# Mutating a minibinder against GTP cyclohydrolase 1

The target is GTP cyclohydrolase 1 from Listeria welshimeri serovar 6b. Its site centres on a β-strand, flanked by an acidic loop and helical surfaces, that pairs with the first strand of a 65-residue minibinder.

Target sequence: MEQIDKQKIADAVKVILEAVGENPEREGLIDTPMRVARMYEEVFSGLKKDPSIHFDTIFAEQHEELVLVKDIRFSSMCEHHLVPFFGVAHVAYLPQNGRVAGLSKLARVVDDVSKRPQLQERITTTVAEIMMDKLKPLGVMVIMEAEHMCMTIRGVNKPGTKTITSAVRGAFKNDDKLRSEVLALIKHN

Starting binder: SDVMSDAAKQEVLNLRDKMVERAKGLEFTTIFIRTVSDDGERWRVTIIVTKDGMEMEVTKLDDNN

All structures and effects here come from computer prediction, and none has been confirmed by experiment. Every mutation is in the binder, and each mutant is compared with the parent sequence, meaning the best design so far.

## The paired strand and its neighbours

T35, on the binder's first strand, hydrogen-bonds to the target's E65. Would discarding T35H mean missing a better binder?

No, predicted binding is about the same, and the parent sequence stays. Histidine keeps the hydrogen bond and also rests against E65, so either polar side chain seems to serve.

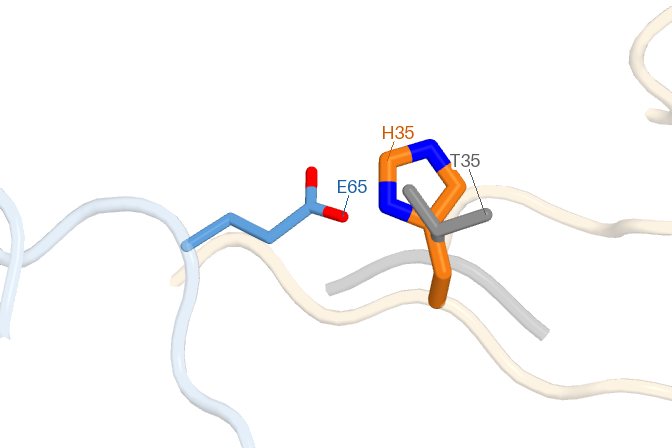
T35H beside target E65, with the old side chain gray, the new one orange and target residues blue. Dashes in these pictures mark polar contacts in a single prediction; the discussion ignores those that don't recur across predictions.

Binder T29 lies against the target's K70 and pairs with its backbone, while R44, on the second strand, forms a salt bridge with target E181. How would a mutant carrying T29W and R44H fare?

Likely far worse than the parent sequence. No reliable bound arrangement emerges. Tryptophan's bulk or the loss of arginine's charge and reach could be responsible, but this mutant cannot separate them.

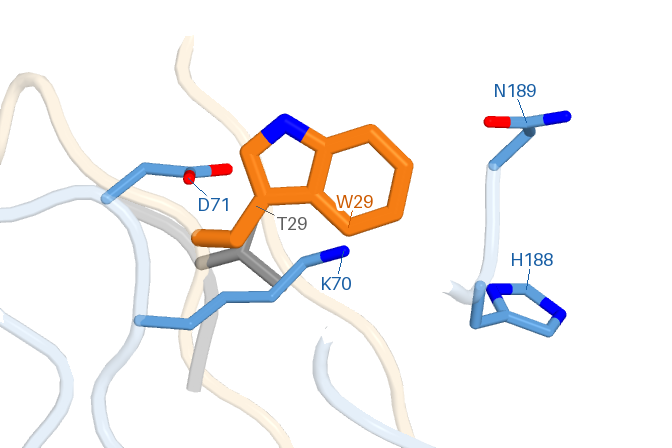
T29W with target residues K70, D71, H188 and N189.

F28, in a binder loop, nestles against target V69, L103 and A107, and T30 on the first strand also touches L103. Do F28A and T30K together undermine what the parent sequence does well?

Yes, severely, according to the prediction, which cannot place the binder with confidence. Removing a ring from a hydrophobic patch and putting a charge beside it are both plausible causes.

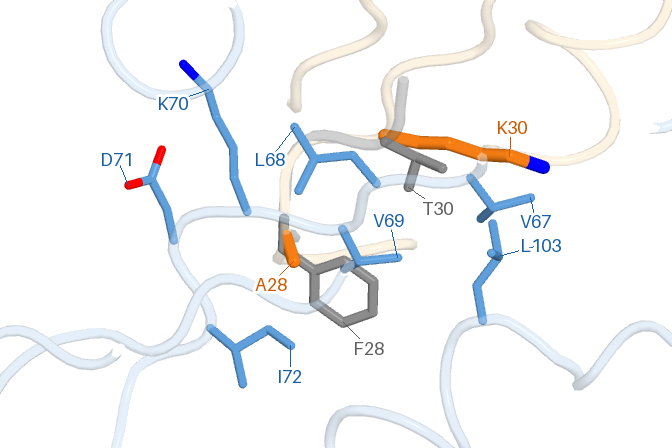
F28A and T30K with target residues V67 through I72 and L103.

Following T29Q, at the strand position that pairs with target K70, how does the binder compare with the parent sequence?

It is predicted to bind comparably, and the mutation is not kept. Glutamine preserves both the backbone hydrogen bonding and the packing with K70, suggesting that neither requires threonine.

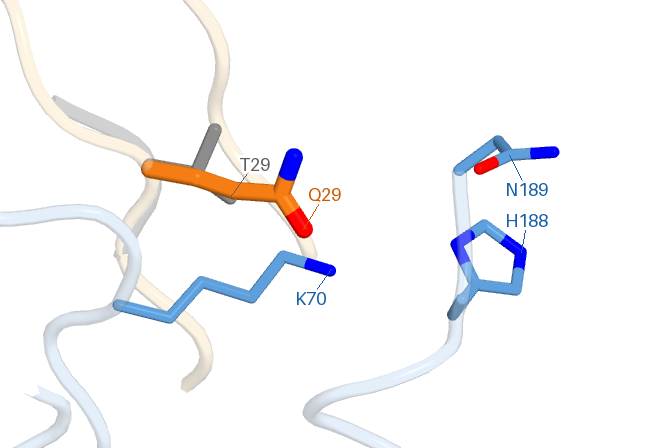
T29Q with target residues K70, H188 and N189.

## The first helix and the middle of the strand

R22, on the binder's first helix, forms a salt bridge with target E64. How does binding shift, if at all, with R22Y?

Predicted binding shifts sharply downward, and the complex is too uncertain for its contacts to be read. Tyrosine cannot supply the positive charge, and its rigid ring may also fit poorly.

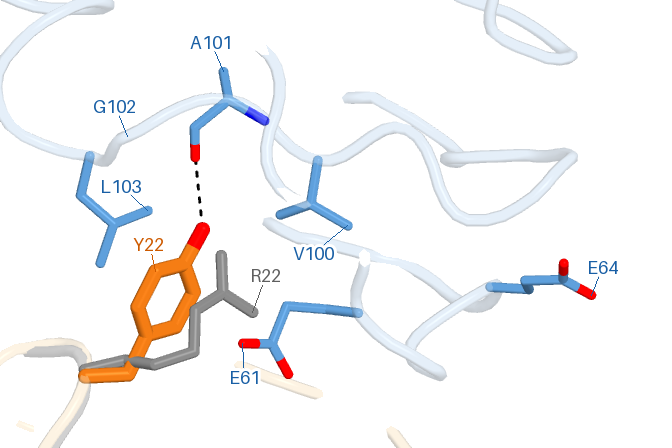
R22Y with target residues E61, E64 and V100 through L103.

Binder T30 touches target L103, while binder I31 pairs with the backbone of target L68 and lies against L68 and L185. What happens with T30Y and I31F together?

Predicted binding deteriorates. The old contacts survive, with Y30 also reaching target V69 and F31 reaching target K70 and H188. The added contacts do not explain the decline, though one or both rings may crowd the paired strands.

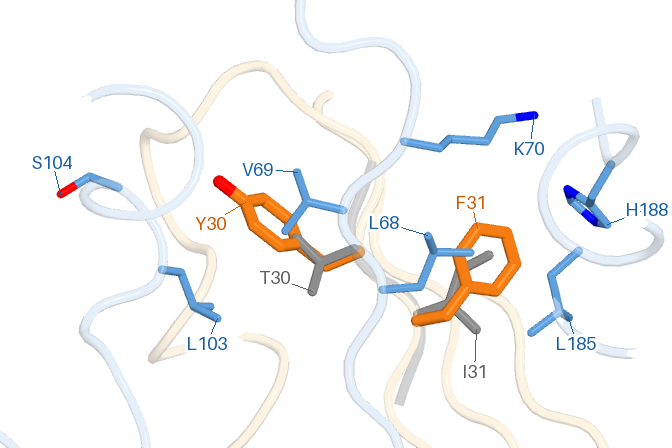
T30Y and I31F with target residues L68, V69, K70, L103, S104, L185 and H188.

R22S shortens the helix residue that bridges to target E64. Would leaving it out mean missing a better binder?

No, it can go, since predicted binding declines. Serine only grazes target L103, and the salt bridge is gone. As tyrosine also loses ground here, arginine's charge or long, flexible reach probably matters.

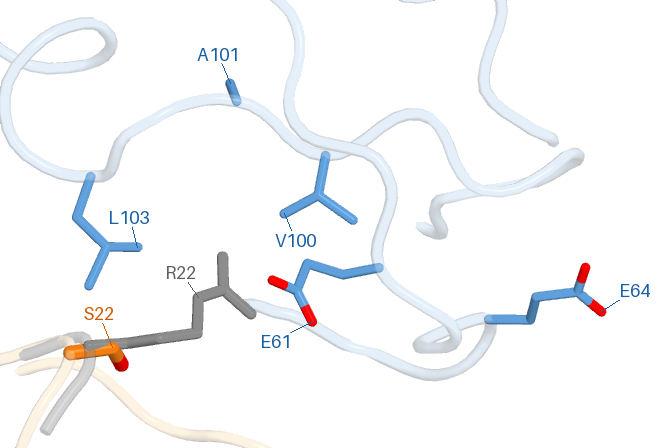
R22S with target residues E61, E64, V100, A101 and L103.

M19, on the same binder helix, makes only glancing contact with target E61. Were the binder to carry M19R, how would it fare?

It is predicted to bind better, and this mutant becomes the parent sequence. R19 lies against target E64 and forms a salt bridge with it. Binder F32 also reaches E64, while binder K18 loses its bridge to E61. A positive side chain likely suits this acidic stretch better than neutral methionine does.

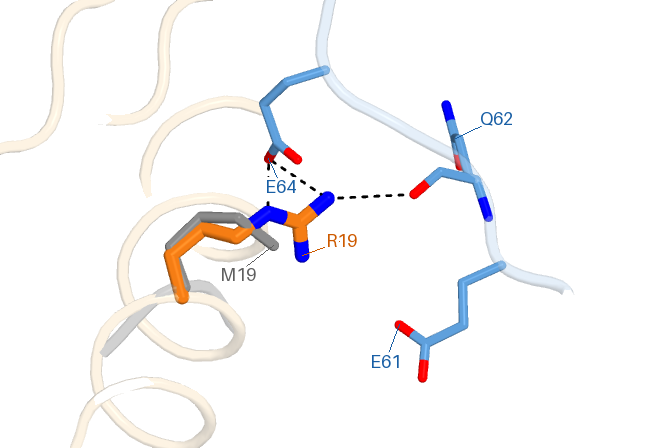
M19R with target residues E61, Q62 and E64.

## The ends of the strand and nearby side chains

Binder T35 hydrogen-bonds to target E65, and binder R44 pairs its charge with target E181. Do T35V and R44Y undermine the parent sequence?

Yes, the predicted loss is large, and no dependable complex is modelled. Valine lacks threonine's hydroxyl and tyrosine lacks arginine's charge, so either mutation could remove a useful polar contact.

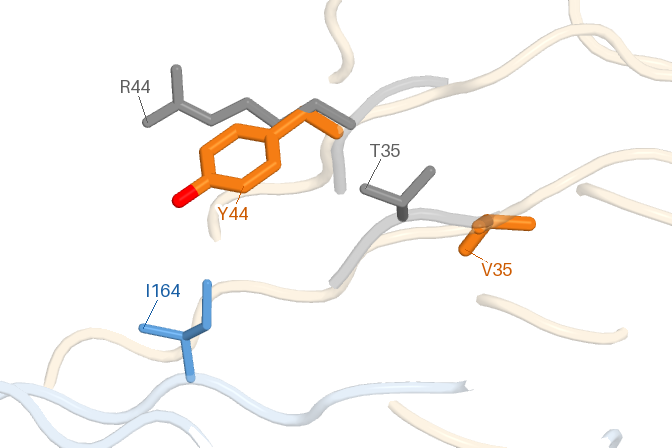
R44Y and T35V with target I164, the old binder laid onto the new pose.

Binder R22 now hydrogen-bonds to the backbone of target A101, and binder F28 covers target V69, L103 and A107. Following R22E and F28D, how does the mutant compare?

It is expected to bind far worse, and its position on the target is unresolved. Glutamate may be repelled by the acidic loop, and aspartate is a poor match for a hydrophobic patch. Either could account for the loss.

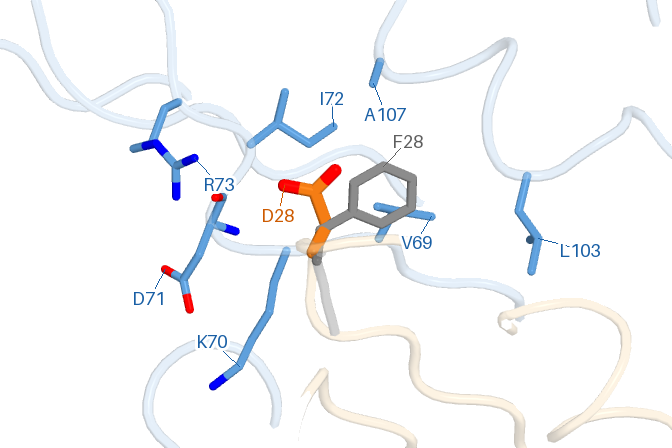
F28D with target residues V69 through R73, L103 and A107.

How does binding shift, if at all, when F28D alone replaces the ring lying on target V69, L103 and A107?

It shifts steeply downward in the prediction, again without a trustworthy placement. F28D is therefore damaging even without R22E, probably because it trades nonpolar packing for a charge that is costly to bury.

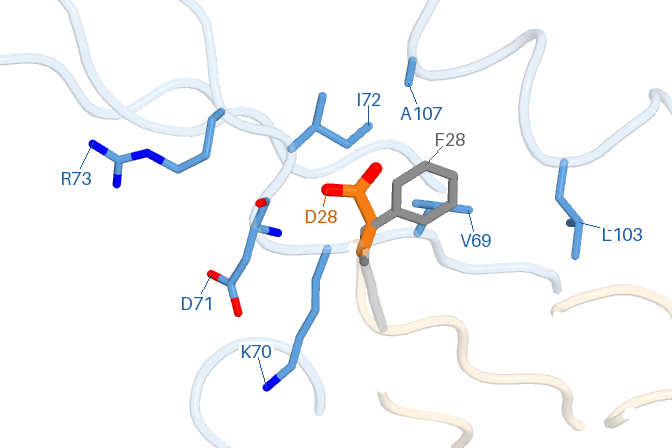
F28D among target residues V69 through R73, L103 and A107.

Binder T29 still pairs with target K70 and rests against it. What happens when the binder carries T29W alone?

Computed binding deteriorates greatly. W29 retains both interactions, while binder R34 gains contact with target E65 and binder F32 loses contact with target E64. These modest changes do not explain so large a drop. Since glutamine is tolerated, the bulky, rigid ring may be the difficulty.

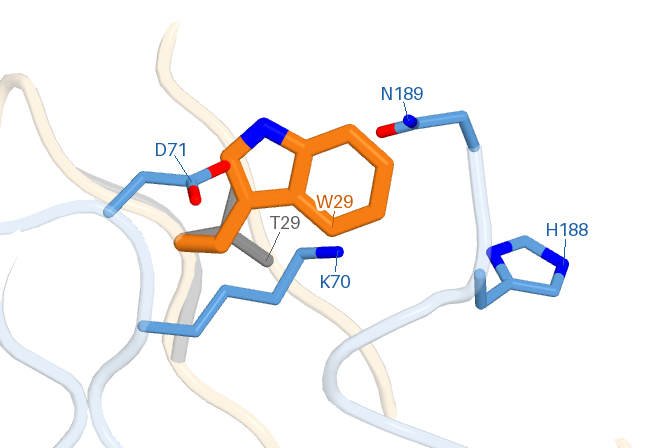
T29W among target residues K70, D71, H188 and N189.

## Strand packing and the flanking contacts

Binder I33 pairs with the backbones of target E65 and L66 and leans on L66, whereas D62, in a binder loop, has no lasting target contact. Would dropping the mutant with I33V and D62S mean missing a better binder?

Yes, it is predicted to bind better and becomes the parent sequence. V33 keeps its interactions with L66 but loses the backbone bond to E65, and S62 has no regular partner. Binder R19 moves its salt bridge from target E64 to E65, binder F32 likewise switches to E65, and binder R22 meets target L103. The smaller valine may let the strand settle differently, but neither mutation is tested alone.

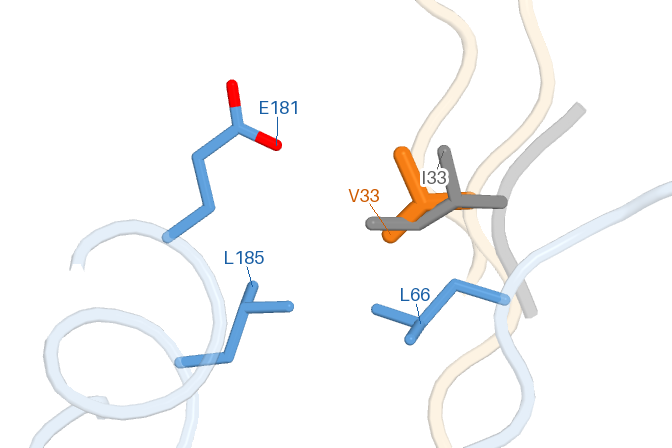
I33V with target residues L66, E181 and L185.

K9, on the binder's first helix, makes no consistent target contact, while L26, in a binder loop, touches target L103. How would K9Q with L26Y fare?

Predicted binding is on par with the parent sequence, which stays. Q9 finds no steady partner, and Y26 touches target S104 as well as L103. Changes elsewhere, including lost packing between binder I48 and target H188, may offset any benefit.

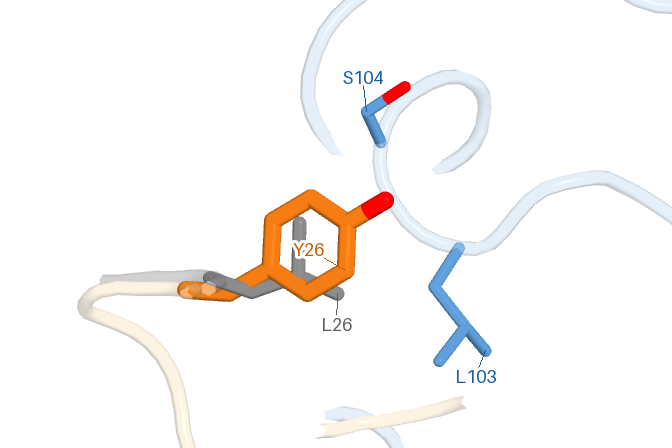
L26Y with target residues L103 and S104.

Binder I31 pairs with target L68 and sits against L68 and L185. Does I31M undermine what the parent sequence does well?

Yes, modelled binding weakens. Methionine keeps those contacts and extends to target K70 and H188, as phenylalanine does. The contacts alone do not explain this, but compact, β-branched isoleucine may support the strand better.

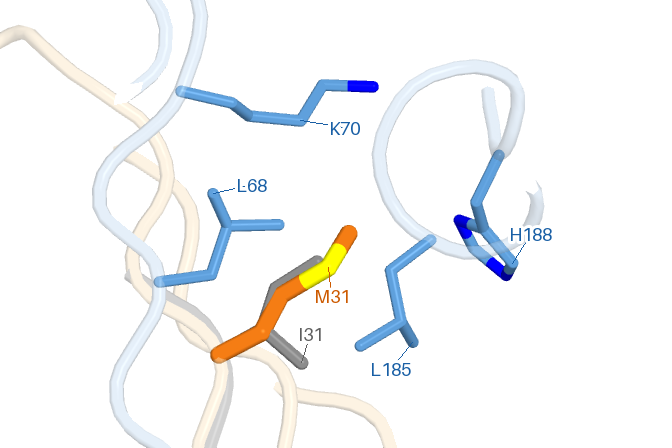
I31M with target residues L68, K70, L185 and H188.

Binder R19 now forms salt bridges with target E61 and E65. Following R19L, how does the binder compare?

It is predicted to bind worse. Leucine holds no steady target contact, and binder F32 and R34 lose interactions with E65, although binder K18 regains its bridge to E61. With both methionine and leucine trailing arginine, positive charge is the likely advantage.

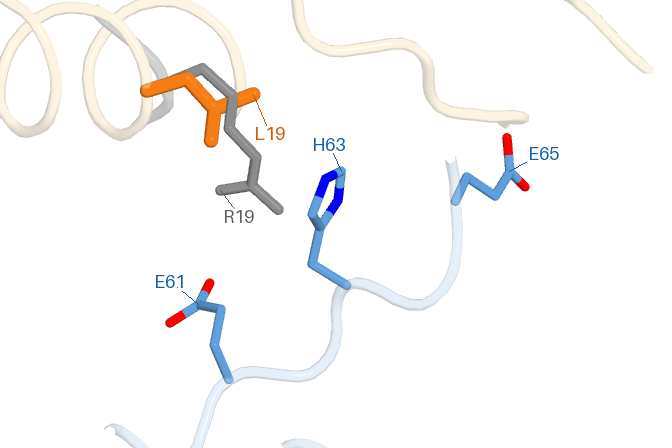
R19L with target residues E61, H63 and E65.

N14, on the binder's first helix, has no persistent target contact, and binder L26 rests on target L103. What happens with N14D and L26Y together?

Predicted binding improves, and both mutations are kept. Y26 lies against target S104 instead of L103, binder I31 gains contact with target K70, and D14 has no steady partner. Because L26Y brings no gain alongside K9Q, the accompanying mutation seems to matter, but the contacts do not show how.

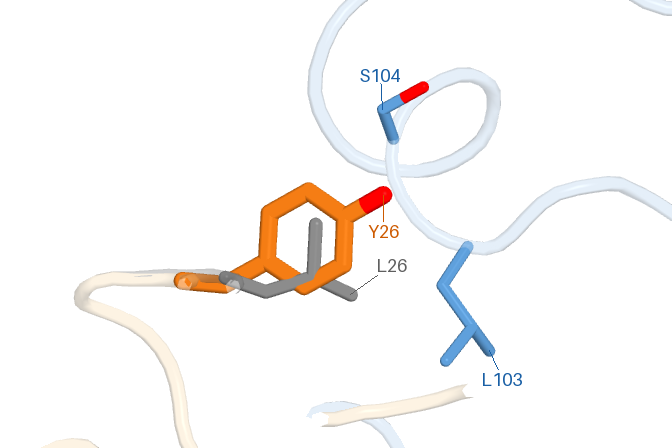
L26Y beside target residues L103 and S104.

## The whole interface

The best design carries N14D, M19R, L26Y, I33V and D62S. Its interface is modelled with confidence, and it is predicted to bind far better than the starting binder.

Final binder: SDVMSDAAKQEVLDLRDKRVERAKGYEFTTIFVRTVSDDGERWRVTIIVTKDGMEMEVTKLSDNN

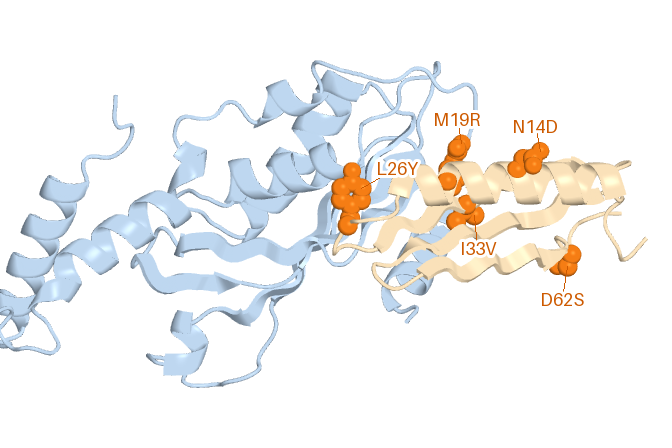
The final complex, with the target pale blue, the binder pale orange and side chains that differ from the start as orange spheres.

The predictions favor a binder strand whose positions 29, 31 and 33 pair with the backbones of target K70, L68 and L66. Threonine or glutamine suits 29 and isoleucine suits 31, while valine at 33 is supported only alongside D62S. Beside the strand, they favor a large hydrophobic residue, phenylalanine, at 28 to cover target V69, I72, L103 and A107. Tyrosine is accommodated at 26.

Near the target's acidic loop, the predictions favor arginine at binder positions 19 and 22. The best design also retains R34 against target E65, R44 against target E181 and a polar residue at 35, though the need for each is not isolated.

The predictions argue against aspartate at 28, tryptophan at 29, methionine at 31, aromatic rings at 30 and 31 together, and loss of arginine at 19 or 22. Touching more of this target does not by itself improve predicted binding.